# Designing a minibinder for YecD

The binder covers a patch of the bacterial isochorismatase family protein YecD where helices, strands and loops meet, mixing charged side chains with exposed backbone. The effects on binding described here are estimated from computed structures and have not been tested in the laboratory.

Target sequence: MKLREKNPALVLIDVQKAFLEEDYWGGNRNNKNAEEICGKILQKWRELNLPIFHIRHSSDNPKSKLHITNAGFEFSEYVTPNDSEPIITKNVNSAFIGTTLKEQIDSLDIGTLVIVGITTNHCVSTTTRMSGNYGYETYLISDATATFDRVGINGEKYDSELIHQTTLANLNEEFATVWNSEKLFKEI

Starting binder, a two-helix design of 66 residues: NEEEDEIRRRIRRLRRRLRQLMEEFGSEGNGGELTDSERRQLANVIRRIRRLESMLRELQRRRRQQ

Computed backbone of the complex, before any changes:
């Protein structure tokens, strides 16, 4: 059975211009072309007339690059929503908390989600974990997500690729099936 | 009633998905145990069916009280 036969919804998480401001988020961003890959996946979903949900983070902190008054709040041009594609705004890490996302997915009888977006270890991880806990058949696309360096609790510097890979390892086969975009395109 | 019929169609779709998941998870061919993820997926579909059945019963109740 091809994945498209499951009517999978694409959930694009926080693919916003703020994440081009690498120093603000910790620097050394991995997967620098993640937004472009999100755009290619989005184009495929549009061609197949599959469900699409654009998640947008709106920080309550006026100094945040994700505050509504900041240019960083804008979607990446690779994923500019069409008028028919829902935009769901959140202000916490999970796309399910304080939003209508679950209600909208369930009203369409969708059971399968494909998750892309930013960052691997925060909003993407939180939403993926909740999606798996809710019992959705969940896919996360590894090259369509990205993150930054992190400072550990003892001051250690953890490279963005290490954070990314260990986050994916923790999610894979527990909350989601992790594929890269090449595999997704073969299976859709 | 059109609203009741729509709910019945949704229940039928979810029951088909439930059968497909049960076949895919192969409670018979894979050593017999479901993973936690598989259990959550089955439970989710079952809960959604039960919610729709409850809604259908309430609509039928309201119609009979007219």
């Amino acid at each position: 059975m091809k994945l498209r036969e499951k009517n999978p919804a694409l959930v694009l998480i926080d693919v916003q211009k703020a994440f081009l401001e690498e120093d603000y988020w910790g620097g050394n961003r991995n997967n620098k072309n993640a937004e472009e890959i999100c755009g290619k996946i989005l184009q495929k979903w549009r061609e197949l007339n599959l469900p699409i949900f654009h998640i947008r983070h709106s920080s309550d902190n006026p100094k945040s690059k994700l505050h509504i008054t900041n240019a960083g709040f804008e979607f990446s041009e690779y994923v500019t929503p069409n008028d028919s594609e829902p935009i769901i705004t959140k202000n916490v890490n999970s796309a399910f908390i304080g939003t209508t996302l679950k209600e909208q997915i369930d009203s369409l009888d969708i059971g399968t989600l494909v998750i892309v977006g930013i960052t691997t270890n925060h909003c993407v991880s939180t939403t993926t974990r909740m999606s798996g806990n809710y019992g959705y058949e969940t896919y996360l696309i590894s090259d369509a997500t990205a993150t930054f360096d992190r400072v550990g609790i003892n001051g250690e510097k953890y490279d963005s690729e290490l954070i990314h890979q260990t986050t994916l390892a923790n999610l894979n086969e527990e909350f989601a099936t992790v594929w890269n975009s090449e595999k997704l395109f073969k299976e859709i | 009633n059109e609203e009741e019929d729509e709910i019945r169609r949704r229940i039928r779709r979810l029951r088909r998905r439930l059968r497909q998941l049960m076949e895919e998870f192969g409670s018979e061919g894979n050593g017999g145990e479901l993973t936690d993820s598989e259990r959550r997926q089955l439970a989710n579909v079952i809960r959604r069916i039960r919610r729709l059945e409850s809604m259908l019963r309430e609509l039928q109740r309201r119609r009979r009280q007219q």

Every replacement is in the binder. Each mutant is made from, and compared with, the current lead, initially the starting design.

## Mutant 1

Problem: What follows from changing serine 37 to arginine and arginine 48 to methionine, both in helix 2?

Solution: Binding is predicted to strengthen greatly, and this becomes the current lead. Ser37 only grazes target Glu174, whereas the longer Arg37 forms a salt bridge with target Glu173, lies against Ala176 and hydrogen-bonds to Thr177. Met48 gives up a salt bridge to target Asp106 but rests against Asp109 and Ile110. Either replacement could explain the gain.

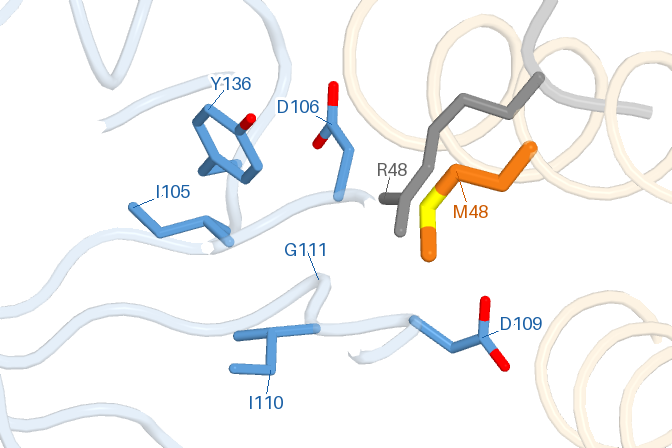
Arginine 48 to methionine near target Asp106, Asp109 and Ile110, with the old side chain gray, the new one orange and target residues blue. The close-ups each come from a single predicted structure, whose polar contacts are dashed; a bond that most other predictions lack is treated as absent in the text.

## Mutant 2

Problem: How does the binder fare with arginine 10 to serine, arginine 17 to leucine, arginine 37 to phenylalanine and leucine 52 to histidine?

Solution: It ranks far lower, and the model cannot place it reliably. The arginines' salt bridges to target Asp109, Glu137 and Glu173 are impossible for neutral substitutes, a likely cause.

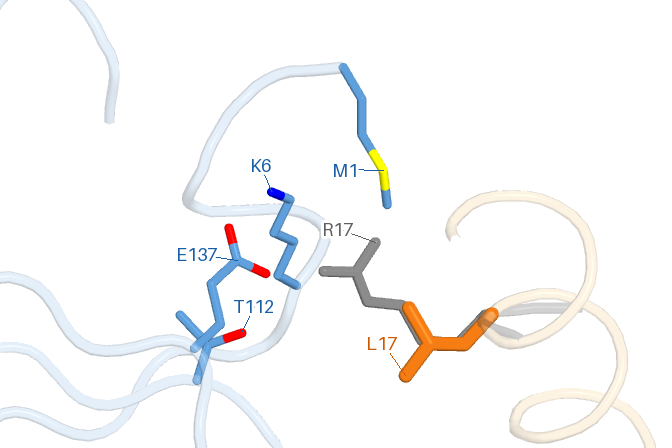
Arginine 17 to leucine, overlaid on the earlier pose, near target Lys6 and Glu137.

## Mutant 3

Problem: What do glutamine 41 to leucine and arginine 51 to asparagine do in helix 2?

Solution: The mutant is much less likely to bind, by the model. Leu41 still meets target Glu137, Asn51 loses a faint contact with target Asp106 and Ser107, and the binder shifts. These small contact changes do not explain so large a drop.

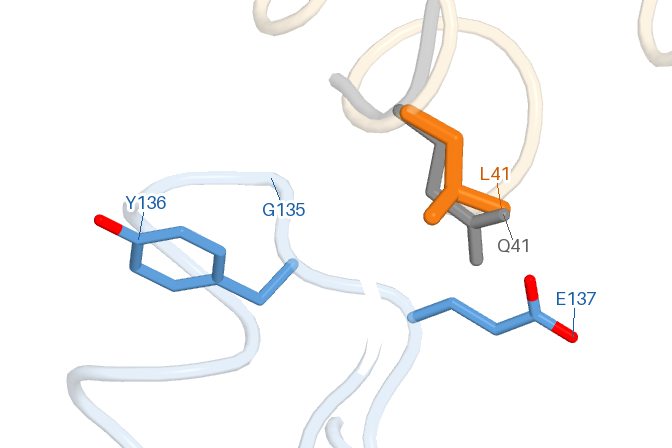
Glutamine 41 to leucine beside target Tyr136 and Glu137.

## Mutant 4

Problem: What comes of asparagine 1 to serine, aspartate 36 to arginine, glutamine 41 to isoleucine and methionine 55 to leucine?

Solution: The mutant ranks higher and becomes the current lead. Arg36 forms a salt bridge with target Glu174, where aspartate offered a like charge and no lasting contact. This plausibly helps, though it is not tested alone. Ile41 keeps the contact with target Glu137, and positions 1 and 55 stay off the interface.

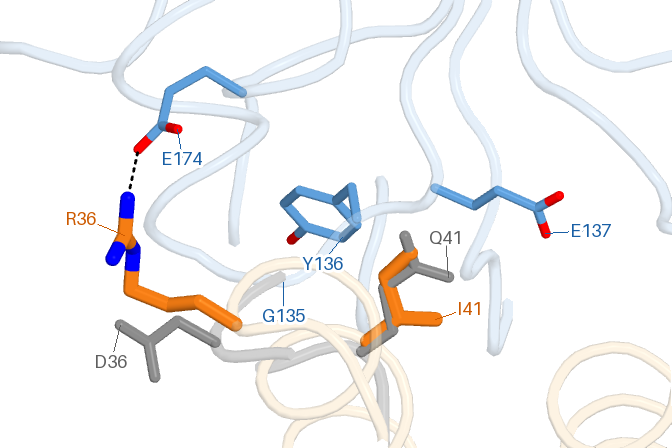
Glutamine 41 to isoleucine and aspartate 36 to arginine, with target Glu137 and Glu174.

## Mutant 5

Problem: What happens with arginine 10 to tyrosine, leucine 14 to phenylalanine, arginine 37 to lysine and leucine 52 to lysine?

Solution: Predicted binding weakens sharply. Lys37 and Lys52 form salt bridges with target Glu173 and Asp109, and Phe14 still meets Asp109. However, Tyr10 loses arginine's bridge to Asp109 and its hydrogen bond to the target's Ser107 backbone, and Lys37 loses one to the Thr138 backbone. These losses may outweigh the new pairings.

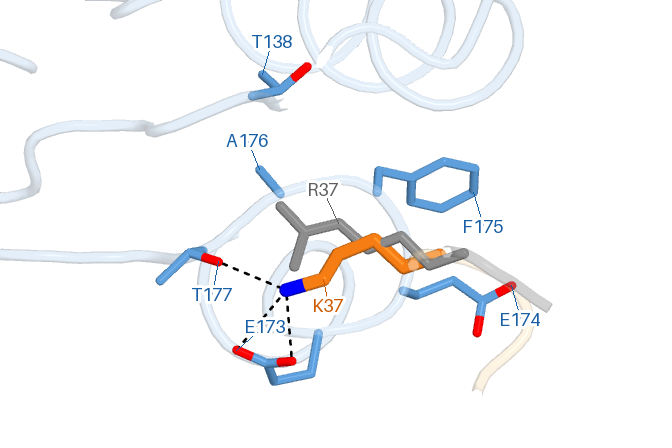
Arginine 37 to lysine near target Thr138, Glu173 and Thr177.

## Mutant 6

Problem: How do arginine 36 to asparagine and leucine 52 to alanine affect binding?

Solution: They are predicted to weaken it. Short, neutral Asn36 drops the salt bridge to target Glu174, consistent with a benefit from arginine here. Ala52 also loses a light touch on target Asp109, and binder Arg10 loses its hydrogen bond to Ser107, so the cause may be shared.

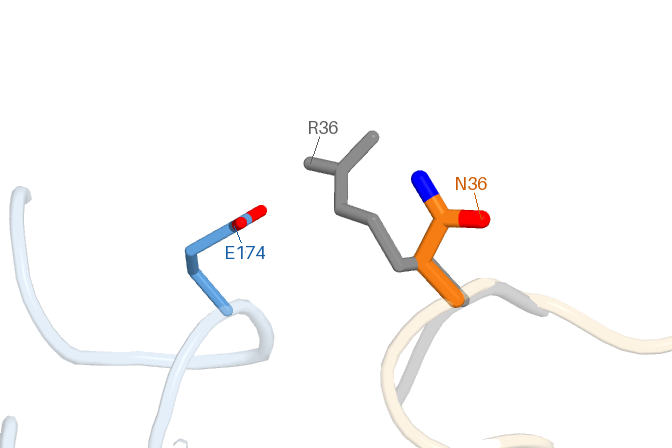
Arginine 36 to asparagine near target Glu174.

## Mutant 7

Problem: Where does the binder rank with arginine 13 to alanine and leucine 14 to asparagine in helix 1?

Solution: It ranks lower. Ala13 gives up a marginal contact with target Asp109, and polar Asn14 only skims that residue where leucine sat against it. Looser packing around Asp109 may be responsible.

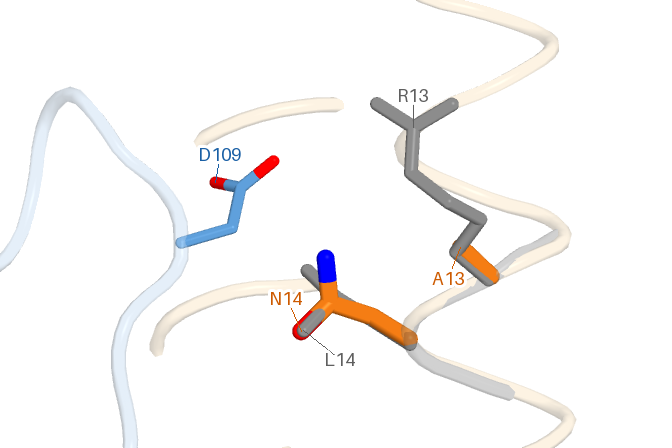
Leucine 14 to asparagine and arginine 13 to alanine near target Asp109.

## Mutant 8

Problem: What results from arginine 10 to leucine with isoleucine 41 to phenylalanine?

Solution: By the model, binding is far less likely, and no dependable arrangement emerges. Leucine cannot reproduce Arg10's polar bonds to target Ser107 and Asp109, and phenylalanine may be too bulky beside target Glu137.

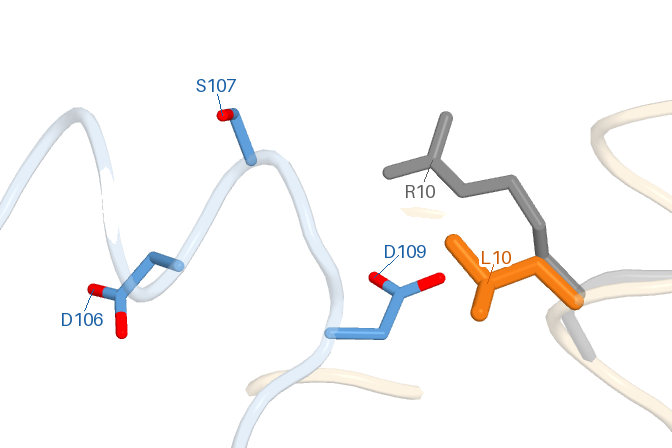
Arginine 10 to leucine, overlaid on the earlier pose, near target Ser107 and Asp109.

## Mutant 9

Problem: What is the effect of glutamine 20 to asparagine and valine 45 to alanine?

Solution: The pair is predicted to strengthen binding and is carried forward. Asn20 has less contact with target Met1 than glutamine, and position 45 stays clear of the target. Binder Arg17 gains a hydrogen bond to the target's Gly111 backbone, so the smaller side chains may help indirectly.

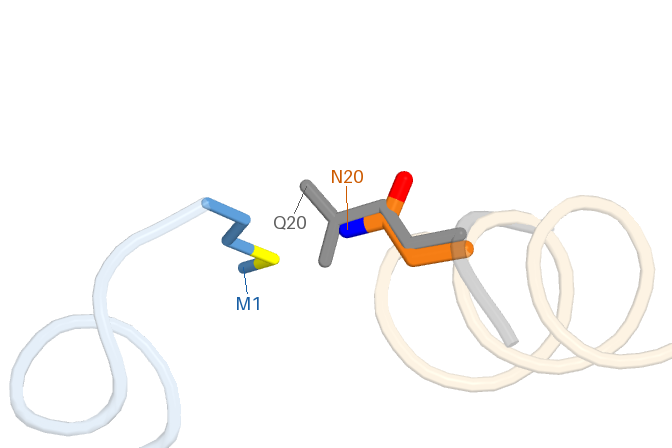
Glutamine 20 to asparagine near target Met1.

## Mutant 10

Problem: What do serine 27 to glutamate, in helix 1, and glycine 29 to threonine, in the following loop, bring?

Solution: The ranking is essentially unchanged, and the current lead stays. Neither position has a lasting target contact before or after. A new salt bridge from binder Arg51 to target Asp109 brings no evident benefit.

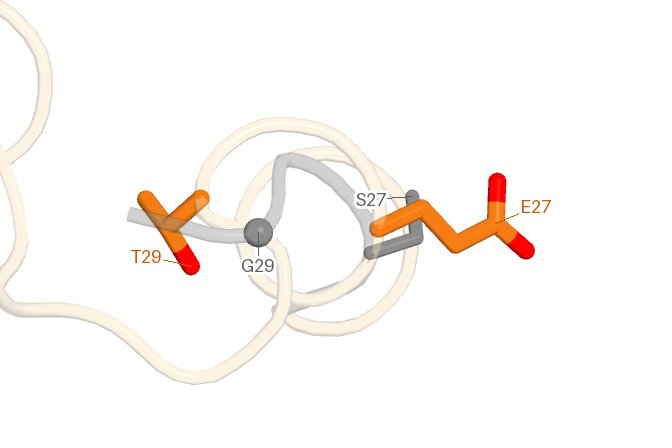
Serine 27 to glutamate and glycine 29 to threonine, with no target residue close enough to draw.

## Mutant 11

Problem: How do leucine 14 to arginine and asparagine 44 to leucine perform?

Solution: The mutant ranks much lower. Arg14 gains a salt bridge to target Asp109 and a hydrogen bond to the Asp106 backbone. Leu44 trades target Tyr134 for Tyr136, while binder Arg40 loses packing against target Gly132 and binder Arg47 its bridge to Asp106. Disturbing helix 2 may cost more than the new bonds return.

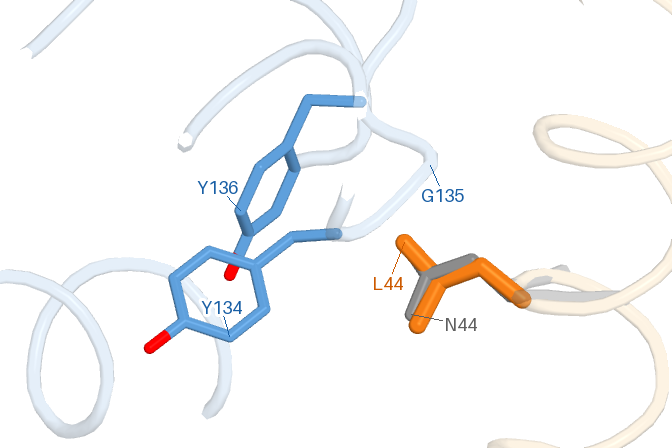
Asparagine 44 to leucine beside target Tyr134, Gly135 and Tyr136.

## Mutant 12

Problem: What follows from isoleucine 46 to glutamate and arginine 50 to alanine in helix 2?

Solution: Predicted binding stays about level, and neither replacement is kept. Both positions remain off the interface. Binder Arg47 exchanges its bridge to target Asp106 for a hydrogen bond to the Tyr134 backbone, suggesting that the bridge is replaceable.

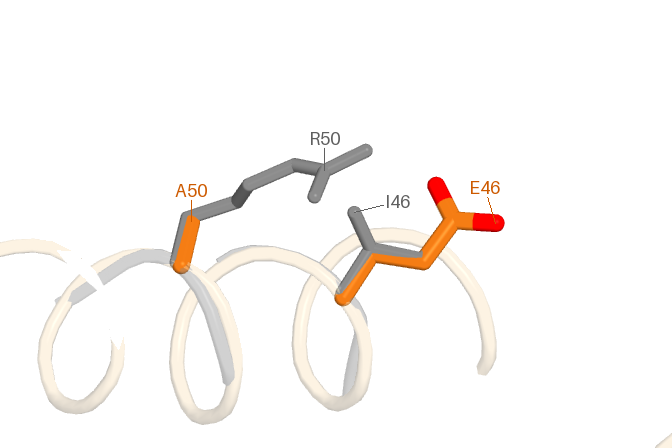
Isoleucine 46 to glutamate and arginine 50 to alanine, with no target residue close enough to draw.

## Mutant 13

Problem: What happens with arginine 10 to phenylalanine, arginine 17 to serine, arginine 40 to tyrosine and arginine 51 to leucine?

Solution: The ranking falls steeply, and the binder's position is uncertain. In the current lead, Arg10, Arg17 and Arg40 all donate hydrogen bonds to target backbone, Arg40 at Gly132 and Glu174. The substitutes probably cannot match arginine's reach and bonding.

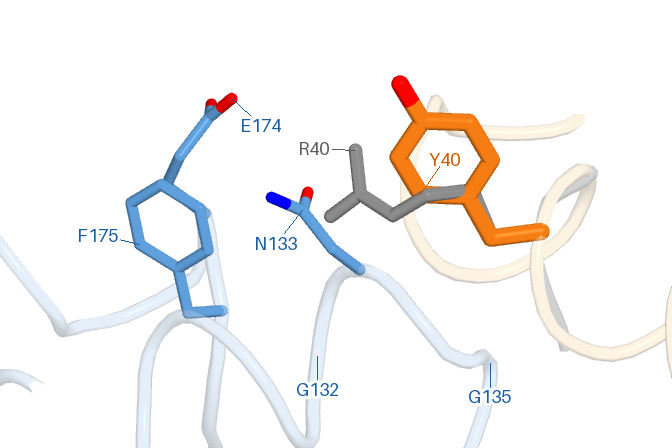
Arginine 40 to tyrosine, overlaid on the earlier pose, near target Gly132, Asn133 and Glu174.

## Mutant 14

Problem: How does helix 1 respond to arginine 17 to serine and glutamate 24 to tyrosine?

Solution: The model makes binding much less likely and finds no trustworthy placement. Serine is probably too short to reach target Gly111, and tyrosine cannot keep Glu24's salt bridge to target Lys6.

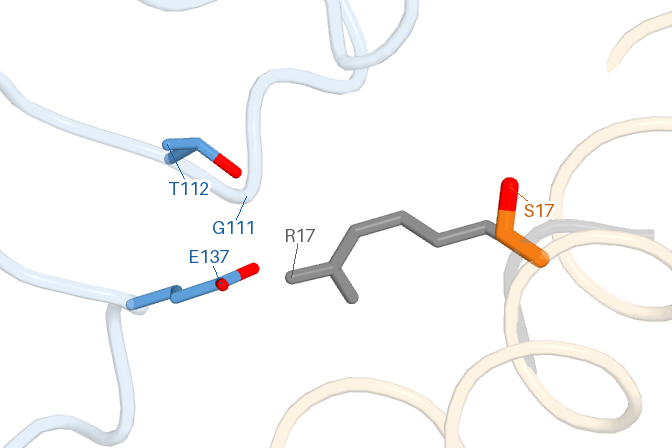
Arginine 17 to serine, overlaid on the earlier pose, near target Gly111 and Thr112.

## Mutant 15

Problem: What comes of arginine 40 to methionine with methionine 48 to isoleucine?

Solution: Binding is predicted to weaken greatly. Met40 still touches target Asn133 but cannot donate hydrogen bonds to the Gly132 and Glu174 backbone. Ile48 retains contact with target Asp109, making position 40 the likelier cause, although binder Arg10 and Asn44 also lose contacts.

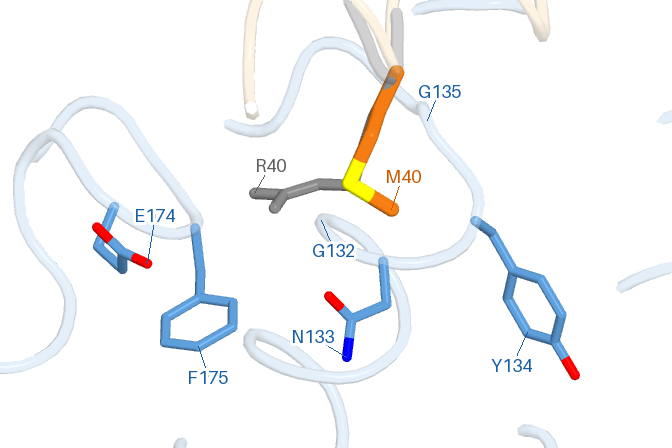
Arginine 40 to methionine near target Gly132, Asn133 and Glu174.

## Mutant 16

Problem: Where do leucine 21 to histidine and leucine 52 to phenylalanine leave the binder?

Solution: It ranks far lower. His21, like leucine, just brushes target Glu137. Phe52 makes fuller contact with target Asp109, but binder Leu14 loses that contact and binder Arg17 leaves target Gly111. The larger ring may crowd its neighbors.

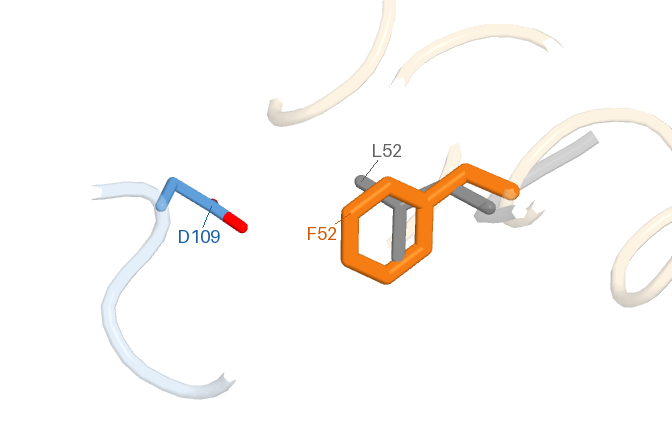
Leucine 52 to phenylalanine beside target Asp109.

## Mutant 17

Problem: What do arginine 10 to valine and arginine 47 to proline do?

Solution: Binding becomes far less likely, by the model, with no convincing complex. Valine cannot make Arg10's bonds to target Ser107 and Asp109. Proline removes the charge facing target Asp106 and may kink helix 2.

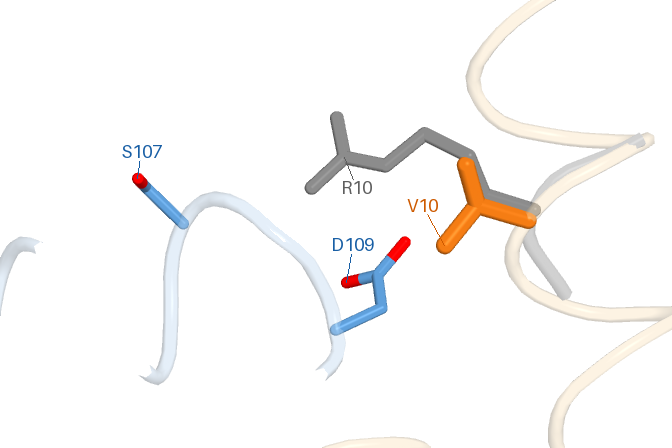
Arginine 10 to valine, overlaid on the earlier pose, near target Ser107 and Asp109.

## Mutant 18

Problem: How does leucine 14 to isoleucine combine with leucine 52 to phenylalanine?

Solution: Predicted binding is much weaker. Both new side chains rest against target Asp109 and binder Arg13 gains a salt bridge to it, so the contacts do not explain the drop. Phe52, shared with mutant 16, is a suspect.

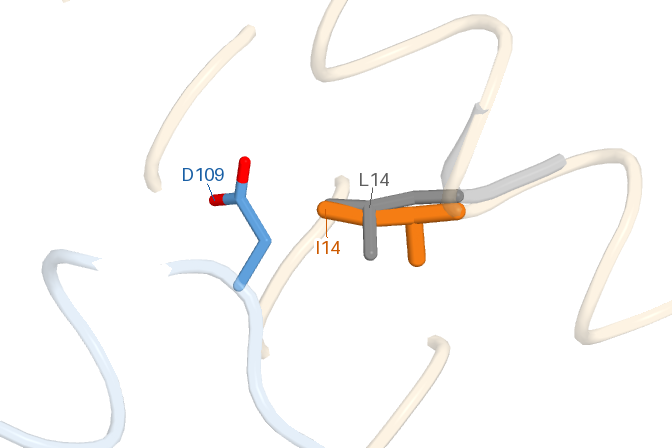
Leucine 14 to isoleucine beside target Asp109.

## What the target wants

Mutant 9 is the best design overall, carrying the replacements of mutants 1, 4 and 9. It ranks far above the start, and the model is confident of its interface.

Final binder: SEEEDEIRRRIRRLRRRLRNLMEEFGSEGNGGELTRRERRILANAIRMIRRLESLLRELQRRRRQQ

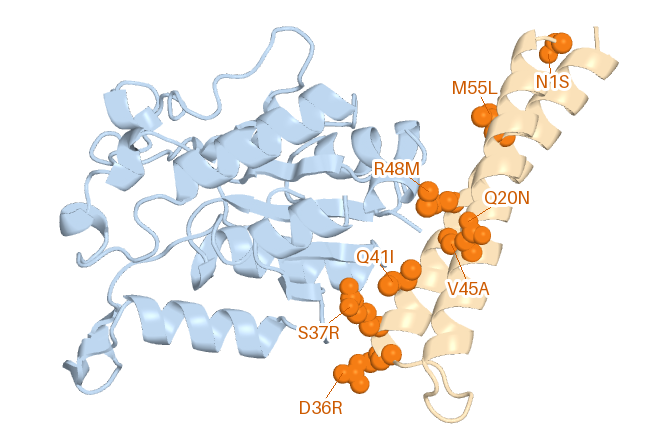
The final complex, with the target pale blue, the binder pale orange and side chains that differ from the start as orange spheres.

The predictions favor long, positive side chains that reach the target's acids and backbone. On helix 1, binder Arg10 engages target Ser107 and Asp109, and Arg17 engages Gly111. On helix 2, Arg36 pairs with target Glu174, Arg37 bonds to Thr138 and Thr177, and Arg40 to Gly132 and Glu174. Binder Glu24 supplies a negative partner for target Lys6.

Between these anchors, the model favors moderate bulk: binder Leu14 and Met48 against target Asp109, Leu52 nearby, Ile41 against Glu137, and Asn44 against Tyr134 and Gly135. Binder positions 27, 29, 46 and 50 appear tolerant.

Because replacements come in groups, single-position lessons remain inferences. The predictions argue against removing the arginines at 10, 17, 36 and 40, placing phenylalanine at 52 or proline within helix 2, and adding salt bridges at the expense of existing contacts.